# Side-chain swaps in a nanobody against an Rrf2 family regulator

The surface covered by this nanobody is a patch of loops, bordered by helix and strand, on an Rrf2 family transcriptional regulator from Bacteria candidate phyla.

Target sequence: MQSIFRVSARAHLGVILMAKLSESHATGEYTALRDVADAMSLSEGYMEEIAASLKAHHLVIGKTGPKGGYRLARNPKTISAEDILIALEGPVELVDCQTGTASCPVSHLCHSKHLWFFLQEHIRDALRQKTLADICAIRLSP

Starting nanobody: QVQLVETGGGLVQPGGSLRLSCTASGFDFKDGVITWYRQAPGKQRELVAVIVVATGYTNYTDSVRGRFTISRDNTKNMVYLQMNSLKPEDTAVYYCNVNELPSWGQGTQVTVSS

This is the structural model for those sequences.
Amino acid sequence: MQSIFRVSARAHLGVILMAKLSESHATGEYTALRDVADAMSLSEGYMEEIAASLKAHHLVIGKTGPKGGYRLARNPKTISAEDILIALEGPVELVDCQTGTASCPVSHLCHSKHLWFFLQEHIRDALRQKTLADICAIRLSP
Amino acid sequence: QVQLVETGGGLVQPGGSLRLSCTASGFDFKDGVITWYRQAPGKQRELVAVIVVATGYTNYTDSVRGRFTISRDNTKNMVYLQMNSLKPEDTAVYYCNVNELPSWGQGTQVTVSS
Repeated sequence: MQSIFRVSARAHLGVILMAKLSESHATGEYTALRDVADAMSLSEGYMEEIAASLKAHHLVIGKTGPKGGYRLARNPKTISAEDILIALEGPVELVDCQTGTASCPVSHLCHSKHLWFFLQEHIRDALRQKTLADICAIRLSP
Repeated sequence: QVQLVETGGGLVQPGGSLRLSCTASGFDFKDGVITWYRQAPGKQRELVAVIVVATGYTNYTDSVRGRFTISRDNTKNMVYLQMNSLKPEDTAVYYCNVNELPSWGQGTQVTVSS
């Protein structure tokens, strides 16, 4: 079964990684990616790629060495779900008509574009309102 | 080693203004995420404002939004907190923090009273 709007595995796992790093936020301790990858039954290499994207967007900082790993660079109350998704997949854009260099030969007839812009802004707004702190406050089932 | 020095605190009347300064060293300033926290007597340290030095992104807790402004000076490697329209509720020791590390300076006292 397919869904028209599916969150990518990369984005989904990035949110999970950020939530795991949030657990150590108050102590300032670094979390080894091997520990996260093992807990999720994923390769460390895949987690490294996700962490590198998060680091490039100033959401995490890394440290090498035996007590190294990753930790949050910002208070989780200041990190929105949109921030995380932008770091991993880029901004929410539902149709390609967004760029100033792209022309659409039917734009004068296109009601569809307005529908997608409307939905796009609602999705962006919802993602901005949900912080990493909010996500981490959700109780996990045993 | 990361070191943090906060300055600019003082005694001020309600409605007044102060500008706090944060000097942080021991890291590449352009890679810094600088956060102001404050702690009133008997209360937990709370978030006030954040700036990502590389991008200029800022955010504020709701109680100070519109009254406080965080900014940076890349030439002096300093971060400022301009506090306007001060209220007695803003009385606290103000701390700056780098990259959410567990390293804290002495802070600077801000007292707002008539």

Numbering is sequential along each chain and follows no antibody scheme. Residues belong to the binder unless assigned to the target. Initially, CDR3 meets target H25, R71 and A73 to N75, CDR1 meets target A73 and R74, and CDR2 covers target H58, R74 and T78.

All structures are computed, and each effect on binding is judged from a predicted interface rather than measured. Every mutant is built on and compared with the template, the best design so far.

## 1. V33M and E100F

V33 in CDR1 rests on target A73 and R74. E100 in CDR3 hydrogen-bonds to target H25, makes a backbone hydrogen bond with target R71 and lies along target A73 to N75. The binder bearing both swaps is predicted to stick far worse than the template. It has no reliable placement. Losing glutamate's polar contact may contribute, but the two effects cannot be separated.

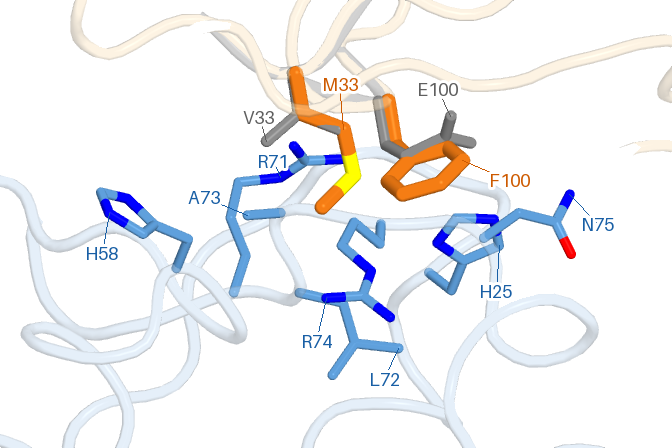
E100F and V33M are overlaid on the template's pose near target H25 and R74, with old side chains gray, new ones orange and target residues blue. Throughout, dashed lines are the polar contacts of just the one model drawn; some don't hold up in repeat predictions, and the text doesn't count them.

## 2. Y57R and L101G

Y57 in CDR2 leans on target R74, while L101 in CDR3 grazes target Y30 and R71. The prediction marks this mutant as probably a worse binder. R57 forms a salt bridge with target D83, and G101 only brushes target R71. V52 gains target R74 and V33 loses target A73. Placing arginine near the positive target R74 may offset the new bridge.

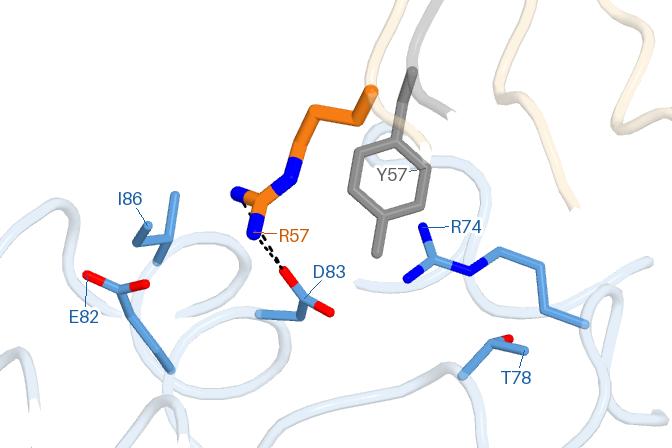
Y57R is shown with target R74, T78 and D83.

## 3. N99H and P102G

In CDR3, N99 makes a backbone hydrogen bond with target R71, and P102 skims target T27 and G28. When these swaps are modeled, the complex is greatly destabilized. No dependable pose emerges. A bulkier residue at 99 or the loss of proline's rigidity could distort the loop.

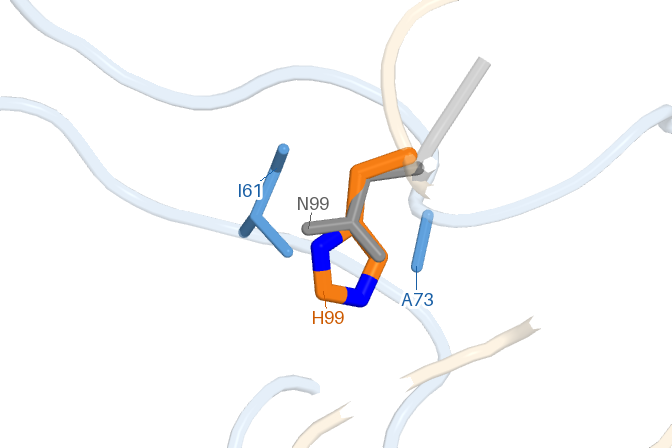
N99H appears beside target I61 and A73.

## 4. V50W and L101Q

V50 in CDR2 sits against target T78, and L101 lightly touches target Y30 and R71. This pair is expected to hold the target less well than the template does. Its position is uncertain. Tryptophan may be too large for the valine site, although glutamine could also contribute.

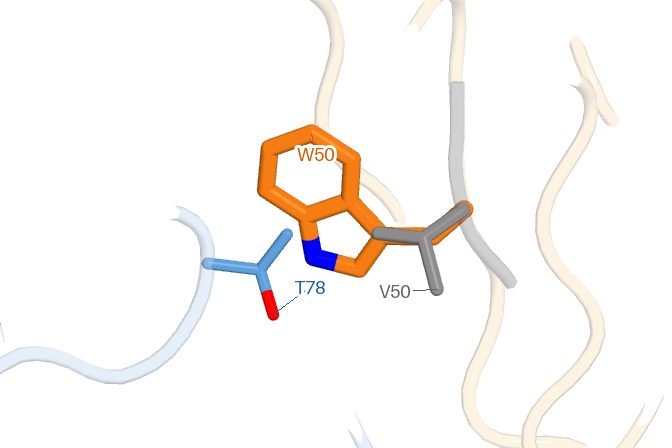
V50W is drawn with target T78.

## 5. E100S and P102A

E100 bonds to target H25 and lines the target loop around R74, while P102 just reaches target T27 and G28. The computed verdict is probably a much worse binder. The nanobody finds no convincing placement. Serine may lack the reach and charge needed at 100, and alanine may loosen CDR3.

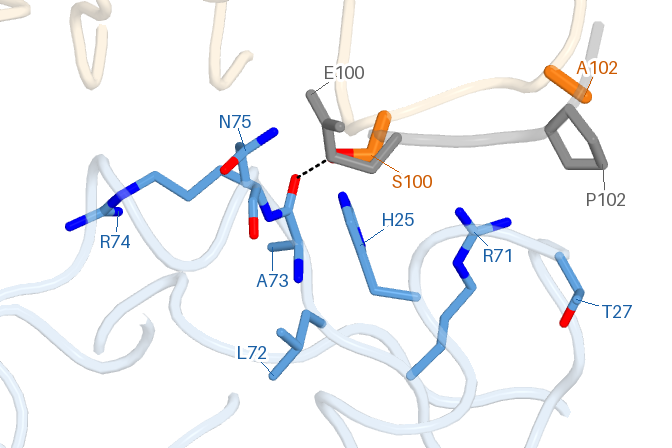
E100S and P102A appear with target H25, T27 and R71 to N75.

## 6. Y57R and L101Q

Y57 lies against target R74, and L101 has marginal contact with target Y30 and R71. Modeling both swaps gives a less stable complex. Its contacts cannot be read reliably. Each swap has already appeared in an unfavorable pair, so either could be responsible.

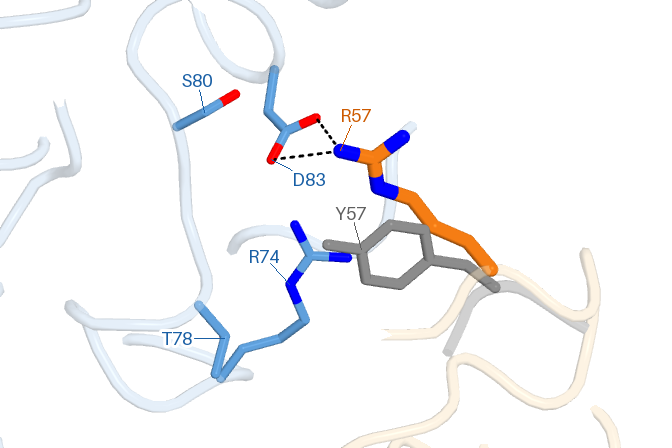
Y57R is shown among target R74, T78, S80 and D83.

## 7. V33M and N99W

V33 contacts target A73 and R74, and N99 has its backbone bond with target R71. The binder carrying these swaps is predicted to attach far more weakly than the template. No trustworthy pose results. Both side chains grow and may crowd the target surface.

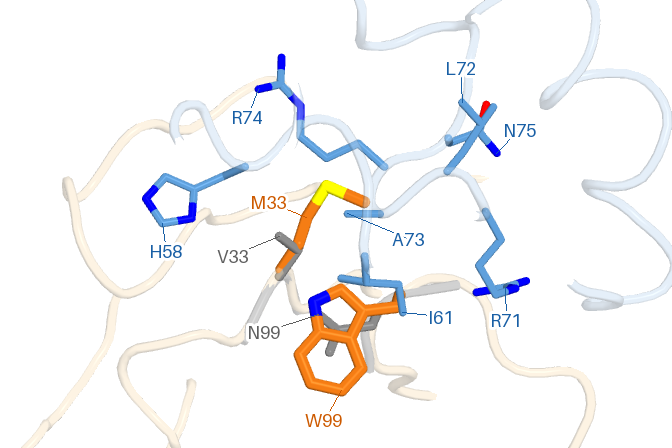
N99W and V33M are overlaid on the template's pose near target I61, R71, A73 and R74.

## 8. L101E

L101 makes only glancing contact with target Y30 and R71. By prediction, this mutant is probably a better binder. E101 forms a salt bridge with target R71. The gain likely comes from replacing an underused hydrophobic side chain with a complementary charge. This mutant becomes the template.

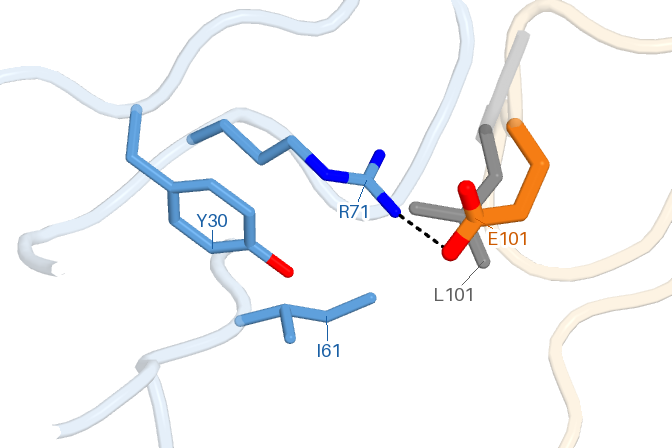
L101E appears with target Y30, I61 and R71.

## 9. N99I and P102L

N99 now rests on target I61 while keeping its backbone bond with target R71, and P102 grazes target T27. With both swaps modeled, the complex is strongly destabilized. The binding geometry is unresolved. Branched isoleucine or the removal of proline may disturb the shape of CDR3.

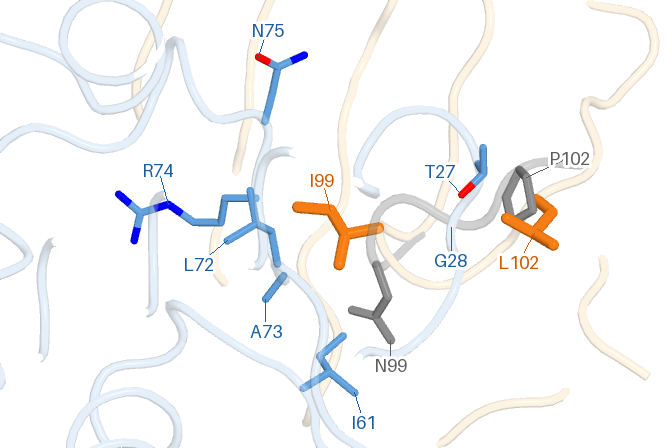
N99I and P102L are overlaid on the template's pose near target T27, G28 and I61.

## 10. N59G and N99Q

N59 in CDR2 brushes target T78, and N99 engages target I61 and R71. This mutant is expected to stick less well than the template. Q99 keeps both contacts, whereas G59 has no lasting contact. So small a change does not clearly explain the result.

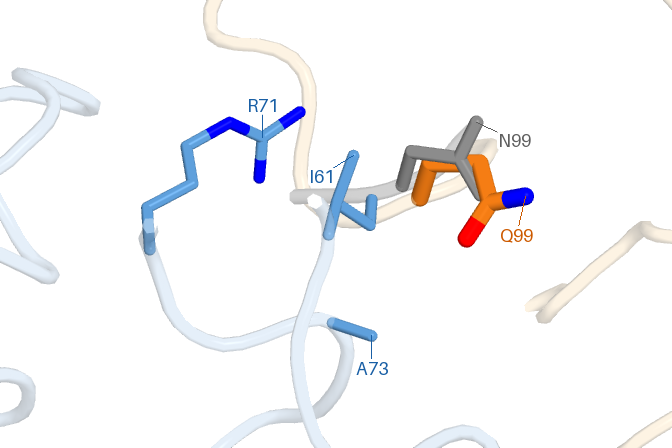
N99Q is drawn with target I61, R71 and A73.

## 11. V50N and T55H

In CDR2, V50 presses on target T78 and T55 skims target H58. The calculation points to a much poorer binder. It cannot be placed with confidence. Polar asparagine may be a poor substitute for valine's compact nonpolar surface, though histidine's part is unknown.

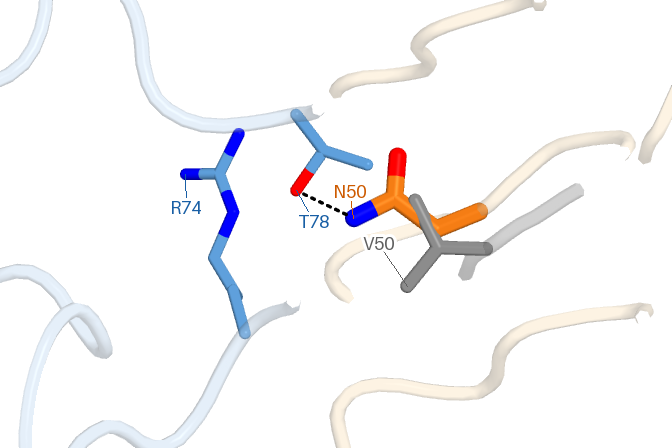
V50N appears beside target R74 and T78.

## 12. Y57R

Y57 lies against target R74. When this swap is modeled alone, the complex is destabilized. R57 forms a salt bridge with target D83 but also sits close to the like charge of target R74. Repulsion and lost tyrosine packing probably outweigh the bridge.

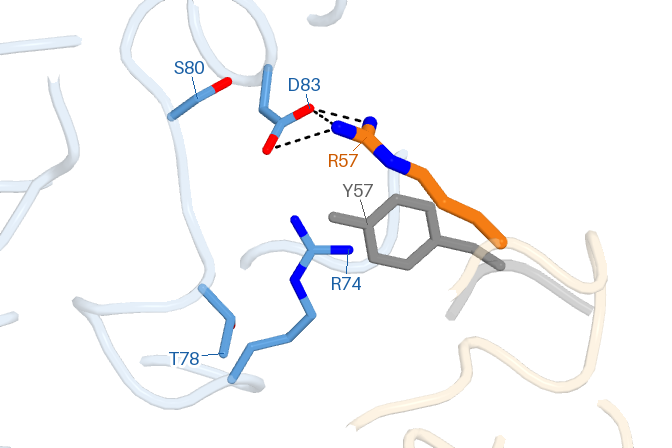
Y57R is shown with target R74, S80 and D83.

## 13. V52N and T55S

V52 in CDR2 rests on target H58, which T55 touches only lightly. The binder bearing these swaps is predicted to grip far worse than the template. No reliable arrangement is found. Loss of nonpolar packing at 52 is a plausible cause, but it is not tested alone.

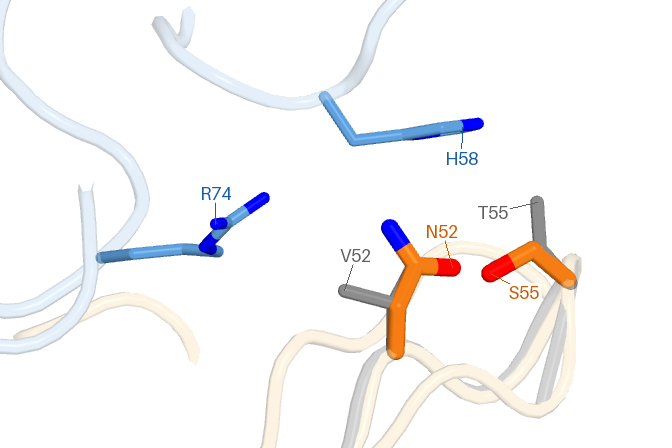
V52N and T55S are overlaid on the template's pose near target H58 and R74.

## 14. K30E and V33S

In CDR1, K30 has no persistent target contact, while V33 sits on target A73 and R74. The prediction is probably a better binder. E30 remains unengaged, and S33 only grazes target H58, A73 and R74. However, V50 and V52 gain packing against target R74, and framework L47 against target K77. The smaller serine may let neighbors settle closer, or the charge reversal may suit this basic patch. Both swaps enter the template.

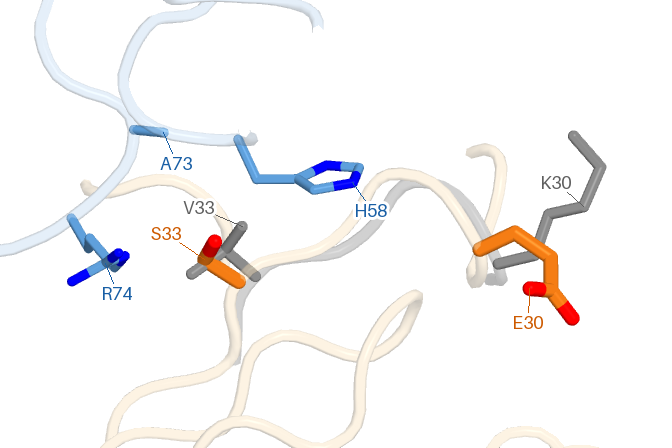
V33S and K30E are shown with target H58, A73 and R74.

## 15. Y57D and E100D

Y57 now contacts target R74 and hydrogen-bonds to the backbone of target T78. E100 bonds to target H25 and lies against target H25, R74 and N75. Modeling this pair stabilizes the complex. D57 has no steady contact, while D100 keeps glutamate's contacts and regains the backbone bond with target R71. A54 gains target H58, P102 gains target G28, and L47 loses target K77. The shorter acid may draw CDR3 closer, although neither swap is isolated. Both are carried forward.

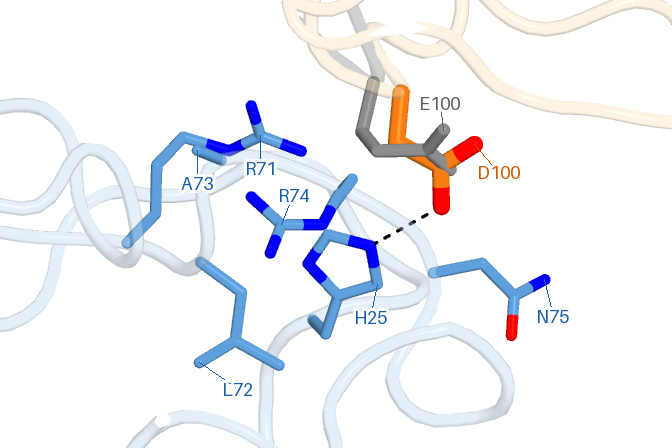
E100D appears with target H25, R71, R74 and N75.

## 16. N59L and N99W

N59 now rests on target T78, and N99 still engages target I61 and R71. This mutant is computed to be probably a far worse binder. Its pose is undetermined. Tryptophan may again overfill position 99, with leucine's contribution unknown.

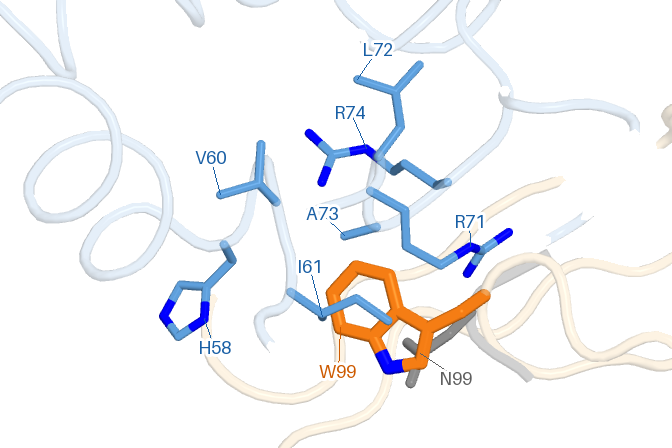
N99W is overlaid on the template's pose near target I61, R71 and A73.

## 17. N99D

N99 touches target I61 and makes the backbone bond with target R71. The binder bearing N99D is predicted to stick far worse than the template. D99 retains both contacts, but D100 trades its backbone bond with target R71 for a hydrogen bond to the backbone of target N75, and P102 leaves target G28. Three consecutive acids may repel one another and shift CDR3.

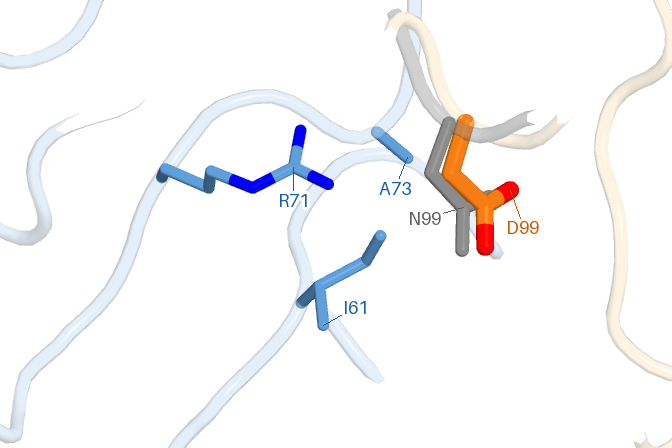
N99D is drawn with target I61, R71 and A73.

## 18. S33Y and D100W

S33 now lies against target R74, while D100 bonds to target H25 and R71 and contacts target R74 and N75. When these swaps are modeled, the complex is severely destabilized. No credible placement remains. The large aromatics probably crowd the interface, and the acid facing target H25 is lost.

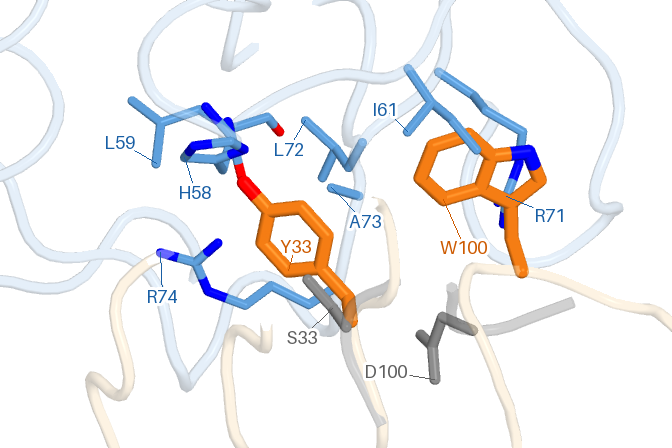
D100W and S33Y are overlaid on the template's pose near target H58, I61, R71 and R74.

## What this target wants from a binder

The best design carries K30E, V33S, Y57D, E100D and L101E. It is predicted to bind far better than the starting nanobody, with moderate confidence in the modeled interface.

Final sequence: QVQLVETGGGLVQPGGSLRLSCTASGFDFEDGSITWYRQAPGKQRELVAVIVVATGDTNYTDSVRGRFTISRDNTKNMVYLQMNSLKPEDTAVYYCNVNDEPSWGQGTQVTVSS

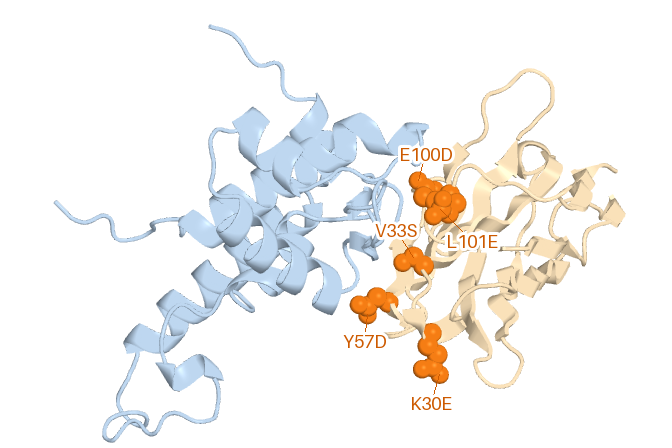
The final complex shows the target in pale blue, the binder in pale orange and the side chains that differ from the start as orange spheres.

The predictions favor a CDR3 with neutral asparagine at 99 against target I61 and R71, a short acid at 100 bonding to target H25, and glutamate at 101 pairing with target R71. Of the favorable swaps, only L101E is tested alone. Proline at 102, against target G28, appears worth keeping, though it is replaced only in pairs.

Elsewhere, they favor a small residue at 33 beside target R74, and compact nonpolar side chains at 50, 52 and 54 over target T78, R74 and H58. Framework Y37 hydrogen-bonds to target N75, while L47 and N59 rest on target T78. Acids at 30 and 57 are accommodated without steady contact.

The predictions argue against arginine at 57 and aspartate at 99, so added negative charge does not help everywhere. Paired swaps also caution against other replacements at 99, bulk at 33, 50 or 100, loss of the acid at 100, and polar residues at 50 or 52.